The target is a MATH domain-containing protein from Panicoideae: MPSVSAPTLLPFGRLAPGALSGSATRARQATGTHLHRIDGYSLVDGTVAAGTAIRSSRFHVGGHQWELLYYPNGVNHIHRGFVSVDLALAAGAGAGATASYRVSILDYAGNPVHSRIVGPLAFDRHGSRWNGVEELVATEELIKTAPFLIKDDRLNVRCDVAVLVMETKPRNRWFMQLDRAINGFR

The starting binder is a nanobody, numbered sequentially along its chain: QVQLVESGGGLVQAGGSLRLSCAASGYTFSIDAMGWYRQAPGKERELVAGIYIGTGDTYYADSVKGRFTISRDNAKNTVYLQMNSLKPEDTAVYYCAATTKGPGARIYWGQGTQVTVSS

Predicted starting complex, target first:
Amino acid sequence: MPSVSAPTLLPFGRLAPGALSGSATRARQATGTHLHRIDGYSLVDGTVAAGTAIRSSRFHVGGHQWELLYYPNGVNHIHRGFVSVDLALAAGAGAGATASYRVSILDYAGNPVHSRIVGPLAFDRHGSRWNGVEELVATEELIKTAPFLIKDDRLNVRCDVAVLVMETKPRNRWFMQLDRAINGFR
Amino acid sequence: QVQLVESGGGLVQAGGSLRLSCAASGYTFSIDAMGWYRQAPGKERELVAGIYIGTGDTYYADSVKGRFTISRDNAKNTVYLQMNSLKPEDTAVYYCAATTKGPGARIYWGQGTQVTVSS
């Protein structure tokens, strides 16, 4: 029995029965905030080598686990005399993530004092790419703000993260029929 | 036990200048540092400038370096913020702040003074 539908896929604008497929992708941001407190700050402020990190606990945002790295004396010798901060992708679903973040050193009333917004950036799961702030604040400038920042020998660091989450679902048959009717040839 | 009173806010054209004053009273012996914060609508309060009372060492946020100057009058327990080359983005409520030493250290706040910079 002959079919009146498009038995071949040539030319393009004609679809064979069952050849059409569709999908829809929704993009959104998943957000989170992590507070990292460093106790005994005077013990590290003047004595650590460049490249020494104080790591936060892992925290979950956007289907991924994250870790904040605080470098009291720079991520490396080039940035000695600065606070460096890195946000690292530790574990999570898939190969990587796209995120933006704000890192802030807080006063002891919770207000941001030294802040930087970063991204959007691509993050690798193994941390092979630097996604940090090499020179958030000079240690000399940090000392000048210490009366506002340090209480009980504690420093508070906050990280606000916004992760791009992409969700792709196959389109149902009704949506594909509607989409073809409305958008036709694009 | 520290009271802070700001003055000197107002409306000014872009490129203009204002001078804020903050007088500390009460238990001022314990004050370690004083400073100015600002808060624009919908934004977090930010430290703009600070000064150690003992040493006179100063701090400035990057957004105001070269335009703002903090100074003190030790005899009057007063700090000043000279704001030059004002921009519309400097529009905010400006709060005087004082920090204290020792156990129970805290930040004391003034009630704030409005600075509005029109273009």
């Amino acid at each position: 029995m002959p079919s009146v539908s498009a038995p071949t896929l040539l030319p393009f604008g004609r679809l064979a029965p069952g050849a059409l497929s569709g999908s829809a992708t929704r993009a959104r941001q998943a957000t989170g905030t992590h507070l990292h407190r460093i106790d005994g700050y005077s013990l590290v402020d003047g004595t650590v080598a460049a490249g020494t990190a104080i790591r936060s606990s892992r925290f979950h945002v956007g289907g991924h686990q994250w870790e904040l790295l605080y470098y009291p004396n720079g991520v490396n010798h080039i940035h000695r005399g600065f606070v460096s901060v890195d946000l690292a992708l530790a574990a999570g679903a898939g190969a990587g993530a796209t995120a933006s973040y704000r890192v802030s050193i807080l006063d002891y009333a919770g207000n941001p004092v030294h802040s930087r917004i970063v991204g959007p950036l691509a993050f690798d799961r193994h941390g092979s790419r630097w996604n940090g702030v090499e020179e958030l604040v000079a240690t000399e400038e940090l000392i000048k703000t210490a009366p506002f920042l340090i209480k009980d020998d504690r420093l508070n660091v906050r990280c606000d993260v916004a992760v791009l989450v992409m969700e792709t679902k196959p389109r149902n048959r009704w949506f594909m029929q509607l989409d073809r009717a409305i958008n036709g040839f694009r | 036990q520290v009271q802070l009173v700001e003055s000197g806010g107002g409306l000014v054209q872009a490129g203009g200048s204002l001078r804020l004053s903050c007088a500390a009273s009460g238990y001022t012996f314990s004050i370690d540092a004083m400073g100015w914060y600002r808060q624009a609508p919908g934004k977090e309060r930010e430290l703009v400038a600070g000064i150690y009372i003992g040493t006179g060492d100063t701090y400035y946020a990057d957004s105001v370096k070269g335009r703002f100057t903090i100074s003190r009058d030790n005899a009057k327990n007063t700090v000043y913020l000279q704001m030059n080359s004002l921009k519309p983005e400097d529009t905010a409520v400006y709060y005087c702040a004082a920090t204290t030493k020792g156990p129970g250290a805290r930040i004391y706040w003034g009630q704030g003074t409005q600075v509005t910079v029109s273009s």

All structures and outcomes here come from computation, and no binding has been measured.

What happens when the binder takes G50F, T99M and A105E together?

Predicted binding is much weaker. In the starting design, G50 in CDR2 grazes target F148, while in CDR3 T99 rests against target P147 and F148 and the backbone of A105 hydrogen-bonds to target K151. The variant has no reliable pose. Larger side chains may crowd F148, but the three replacements cannot be judged separately.

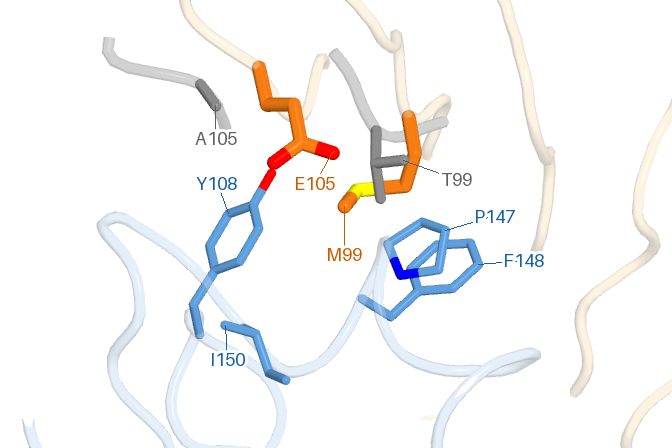
T99M and A105E near target Y108, P147, F148 and I150, with old side chains gray, new ones orange and target residues blue. These views use one predicted model apiece and draw its polar contacts as dashes; some don't hold up in repeat predictions, and the text doesn't count them.

How does the starting design respond to Y59S alone?

It becomes a far poorer predicted binder. Y59 in CDR2 lies across target H114, K144 and T145, and with serine there the binder cannot be placed with confidence. Serine keeps a hydroxyl but lacks the ring, which suggests that tyrosine's reach and broad surface matter here.

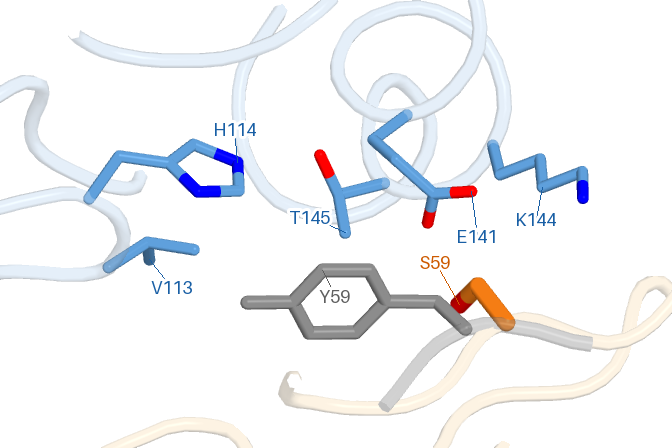
Y59S beside target H114, K144 and T145.

What about D32Q and G35L, both in CDR1?

Predicted affinity decreases sharply. Binder D32 only brushes target P147, as G35 does target F148, yet replacing them leaves no convincing complex. A light contact need not mean spare room: glycine may fit because it has no side chain, though this step does not separate it from D32Q.

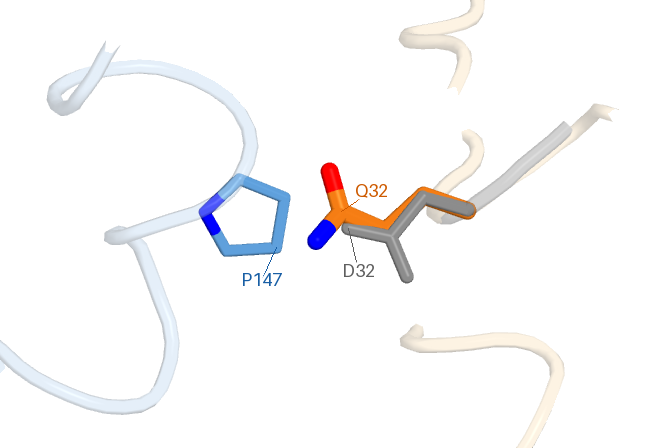
D32Q near target P147, with the variant laid onto the earlier design's pose.

What do A105S, R106Y and I107P do in CDR3?

The modelled interaction gets much weaker. Beforehand, the backbones of binder A105 and R106 hydrogen-bond to target K151 and Y108 respectively, and I107 sits against target D107 and Y108. Afterwards the pose is uncertain. Proline restricts the backbone and could distort this stretch, but it is only one of three possible causes.

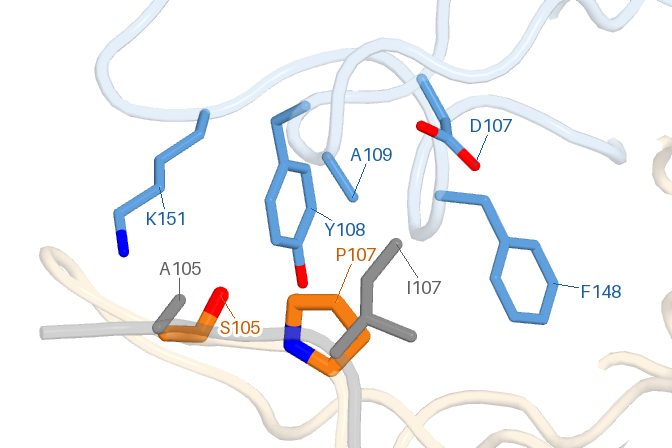
I107P and A105S with target D107, Y108, F148 and K151.

And if A105S comes with P103R and R106T?

Predicted binding is stronger, and this becomes the best design so far. Binder S105 hydrogen-bonds to target K151, where alanine could offer only its backbone. T106 gives up the backbone bond to target Y108 and just skims it, while position 103 has no lasting target contact as either proline or arginine. A small hydroxyl suits a lysine partner and may contribute, but the gain belongs to all three CDR3 replacements, which are carried forward.

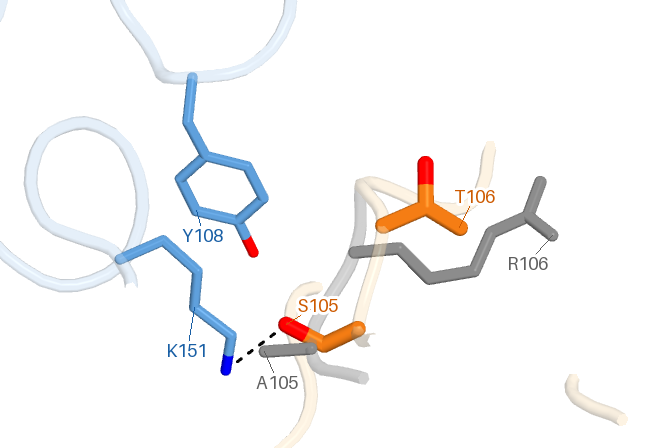
A105S and R106T beside target Y108 and K151.

How does this new design fare with Y59Q?

The predicted effect is strongly negative. The binder's tyrosine covers target H114, K144 and T145, whereas the glutamine variant finds no dependable pose. Glutamine reaches further than serine, so length and polarity apparently do not substitute for a large, rigid ring.

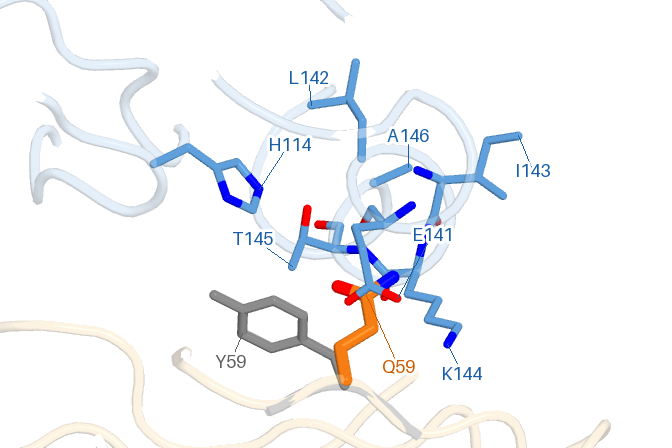
Y59Q, overlaid on the earlier pose, near target H114, K144 and T145.

What follows from combining D32M, G35S and G102Y?

The result is a much poorer predicted binder. In the best design so far, D32 and G35 lightly touch target P147 and F148, and the backbone of G102 in CDR3 hydrogen-bonds to target K151. No trustworthy placement emerges for the variant. Glycine allows backbone shapes that other residues resist, so its loss at either site could matter, as could D32M.

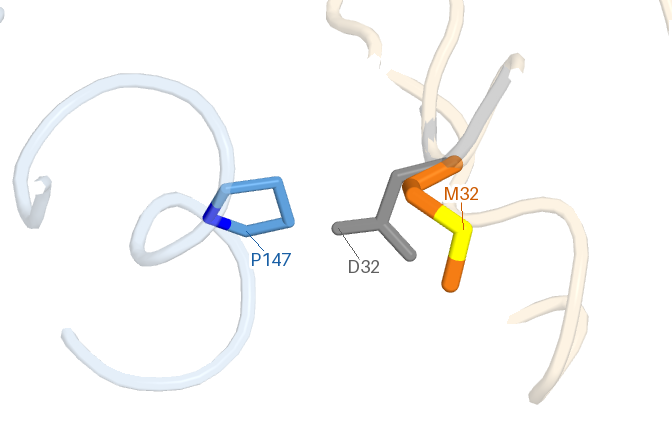
D32M beside target P147, with the variant superimposed on the earlier pose.

What is the effect of A33N, K101W and G102Q?

Predicted affinity decreases greatly. Binder A33 in CDR1 nestles against target P147 and F148, K101 grazes target K151, and G102 bonds to that lysine through its backbone. The new contacts are too uncertain to describe. A polar asparagine may suit the two nonpolar rings poorly, and CDR3 again loses a glycine, but neither explanation is tested alone.

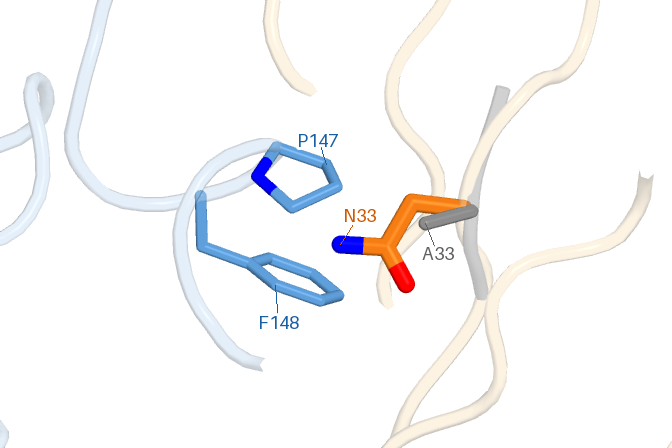
A33N, laid onto the earlier pose, next to target P147 and F148.

How do Y52L and K101N work out together?

The modelled interaction gets stronger, and both replacements enter the best design so far. In CDR2, L52 keeps tyrosine's packing against target K144 and P147 but loses its hydrogen bond to the backbone of target I143. N101 lacks the lysine's faint contact with target K151, and binder framework residue Y37 gains packing against target D107. Leucine plausibly suits the proline ring and the hydrocarbon part of K144, making the lost bond dispensable.

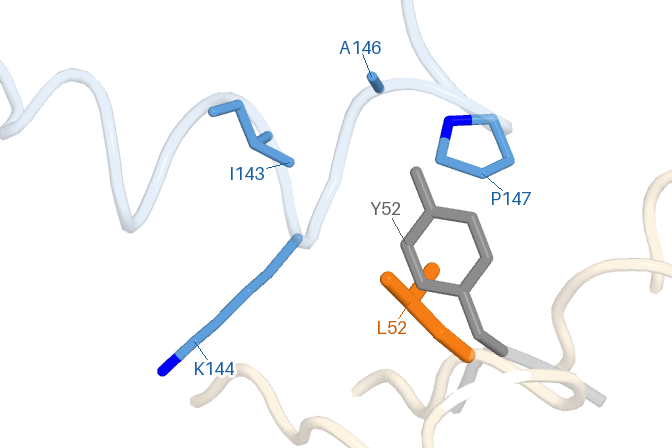
Y52L among target I143, K144, A146 and P147.

What if L52Y, S105A and T106R restore three starting residues?

Predicted binding is far weaker. Before this step, binder L52 lies against target K144 and P147, S105 bonds to target K151 (through its backbone in this model), and T106 brushes target Y108. The reverted design has no credible pose. That supports the newer residues as a group, although the contacts do not explain so large a loss from residues the starting design accommodates.

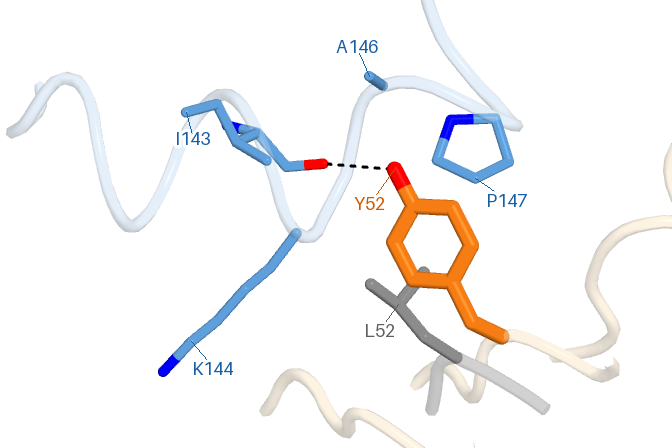
L52Y with target I143, K144, A146 and P147.

Where does pairing D57E with I107Y lead?

It gives a far poorer predicted binder. Position 57 in CDR2 makes only marginal contact with target K144 with either acid. In CDR3, Y107 still leans on target Y108, adds a backbone hydrogen bond to it and reaches target F148, but loses isoleucine's packing against target D107. The bulkier ring may fit less well, though D57E could share responsibility. New contacts do not guarantee a better prediction.

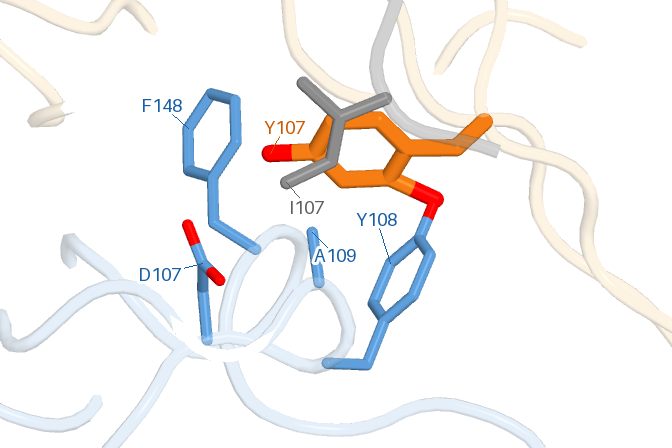
Binder I107Y beside target D107, Y108, A109 and F148.

What does N101K do by itself?

Predicted affinity increases, so the lysine returns to the best design so far. Neither residue holds a steady target contact in this comparison, so the contacts do not explain the gain; an effect on charge or CDR3 shape is possible. The design now differs from that of the fifth step only by Y52L, which isolates the leucine as favorable in the predictions.

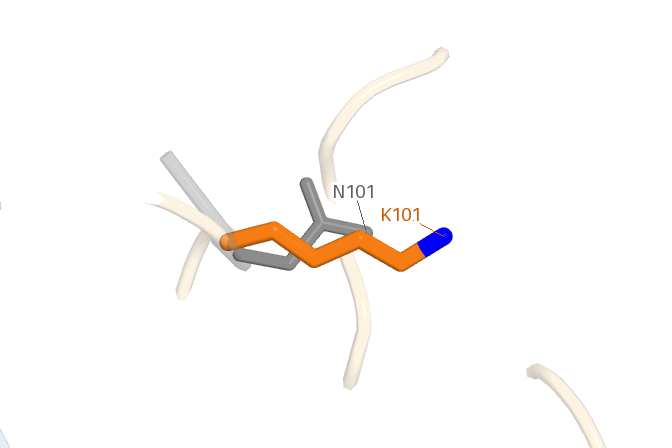
N101K on the binder, with no target residue close enough to be drawn.

How does Y59N compare with keeping the tyrosine?

The modelled interaction gets far weaker. Binder Y59 now rests on target H114 and T145. Asparagine retains the T145 contact and hydrogen-bonds to the backbone of target K144, but no longer packs against H114. As with serine and glutamine, a polar group seems unable to make up for the missing ring, even when it finds a partner.

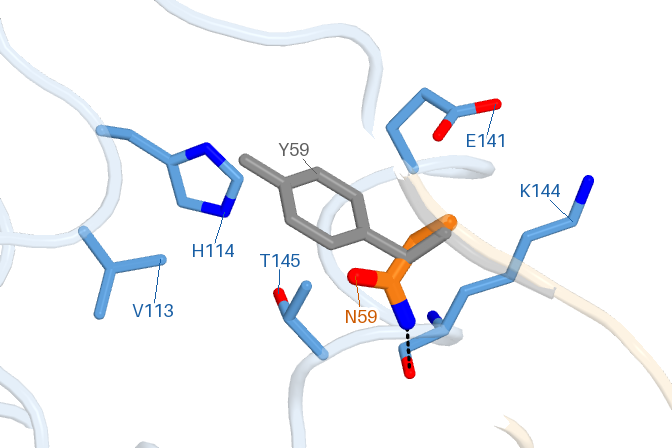
Y59N near target H114, K144 and T145.

What about T58D, one position earlier in CDR2?

Predicted binding is essentially unchanged, and the replacement is not kept. Binder T58 scarcely meets target K144, while D58 makes a backbone hydrogen bond with it. An acid near a lysine might look attractive, but no salt bridge appears, and the added bond brings no evident benefit.

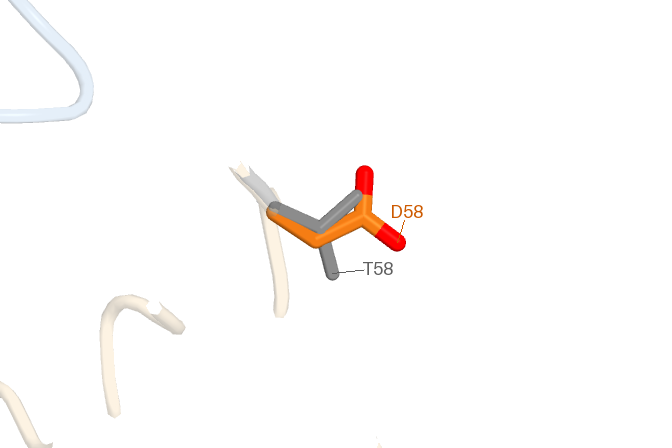
T58D on the binder, with no target residue near enough to appear.

What comes of making L52E, Y59L and R103Y at once?

The predicted effect is large and negative. In the best design so far, L52 contacts target K144 and P147, Y59 contacts target H114 and T145, and R103 just reaches target D152. The variant cannot be positioned reliably. It puts a charge on a nonpolar contact, removes the ring at 59 and takes a positive charge away from an acid, any of which might contribute.

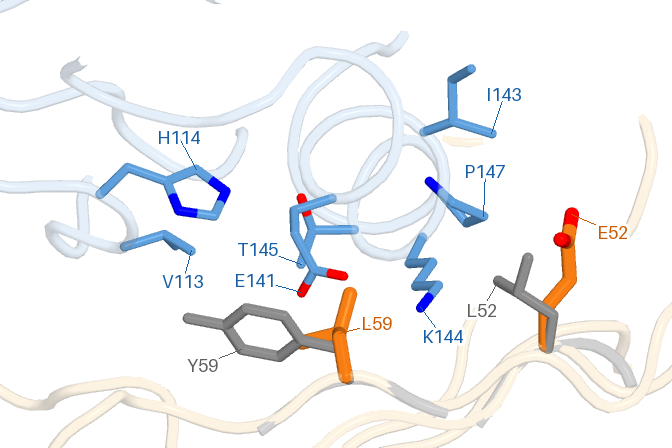
L52E and Y59L, superimposed on the earlier pose, with target H114, K144, T145 and P147.

How does the binder take G35Y with Y59H?

Predicted affinity decreases steeply. Binder G35 sits at the edge of target F148 and Y59 against target H114 and T145, and replacing both leaves the pose unresolved. Histidine is aromatic but smaller and more polar than tyrosine, and a large ring at 35 may crowd F148. Their separate effects are unknown.

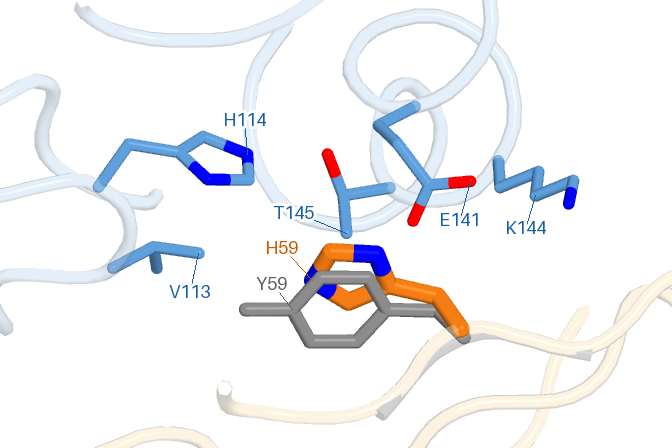
Y59H, laid onto the earlier pose, beside target H114, K144 and T145.

Which design is best overall?

The one from the N101K step is a far better predicted binder than the start, with a confidently modelled interface. It carries Y52L, P103R, A105S and R106T: QVQLVESGGGLVQAGGSLRLSCAASGYTFSIDAMGWYRQAPGKERELVAGILIGTGDTYYADSVKGRFTISRDNAKNTVYLQMNSLKPEDTAVYYCAATTKGRGSTIYWGQGTQVTVSS

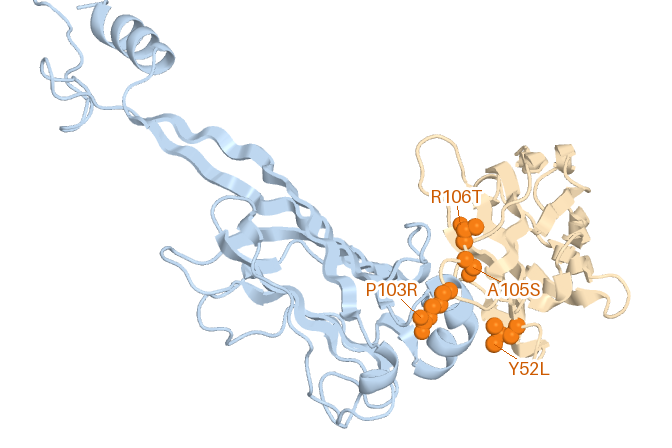
The whole final complex, with the target pale blue, the binder pale orange and side chains that differ from the start as orange spheres.

What does this target want from a binder?

The predictions favor close, largely nonpolar packing around target P147 and F148, supplied by binder A33, Y37, L47, L52 and T99. At 52, leucine is preferred to tyrosine. At 59, tyrosine against target H114 and T145 does far better than serine, glutamine or asparagine. In CDR3, the favored arrangement holds target K151 with the backbones of T100 and G102 and a small polar S105, sets I107 against target D107 and Y108, and has lysine rather than asparagine at 101. Binder R103 and T106 are supported only in company with S105.

In the framework, Y37 hydrogen-bonds to target D107 and acidic E44 forms salt bridges with target R102 and R158, though no step tests either. The predictions argue most directly against losing Y59. More tentatively, because these replacements come in groups, they disfavor adding bulk around target F148, replacing binder glycines 35, 50 and 102, or exchanging binder I107 for proline or tyrosine.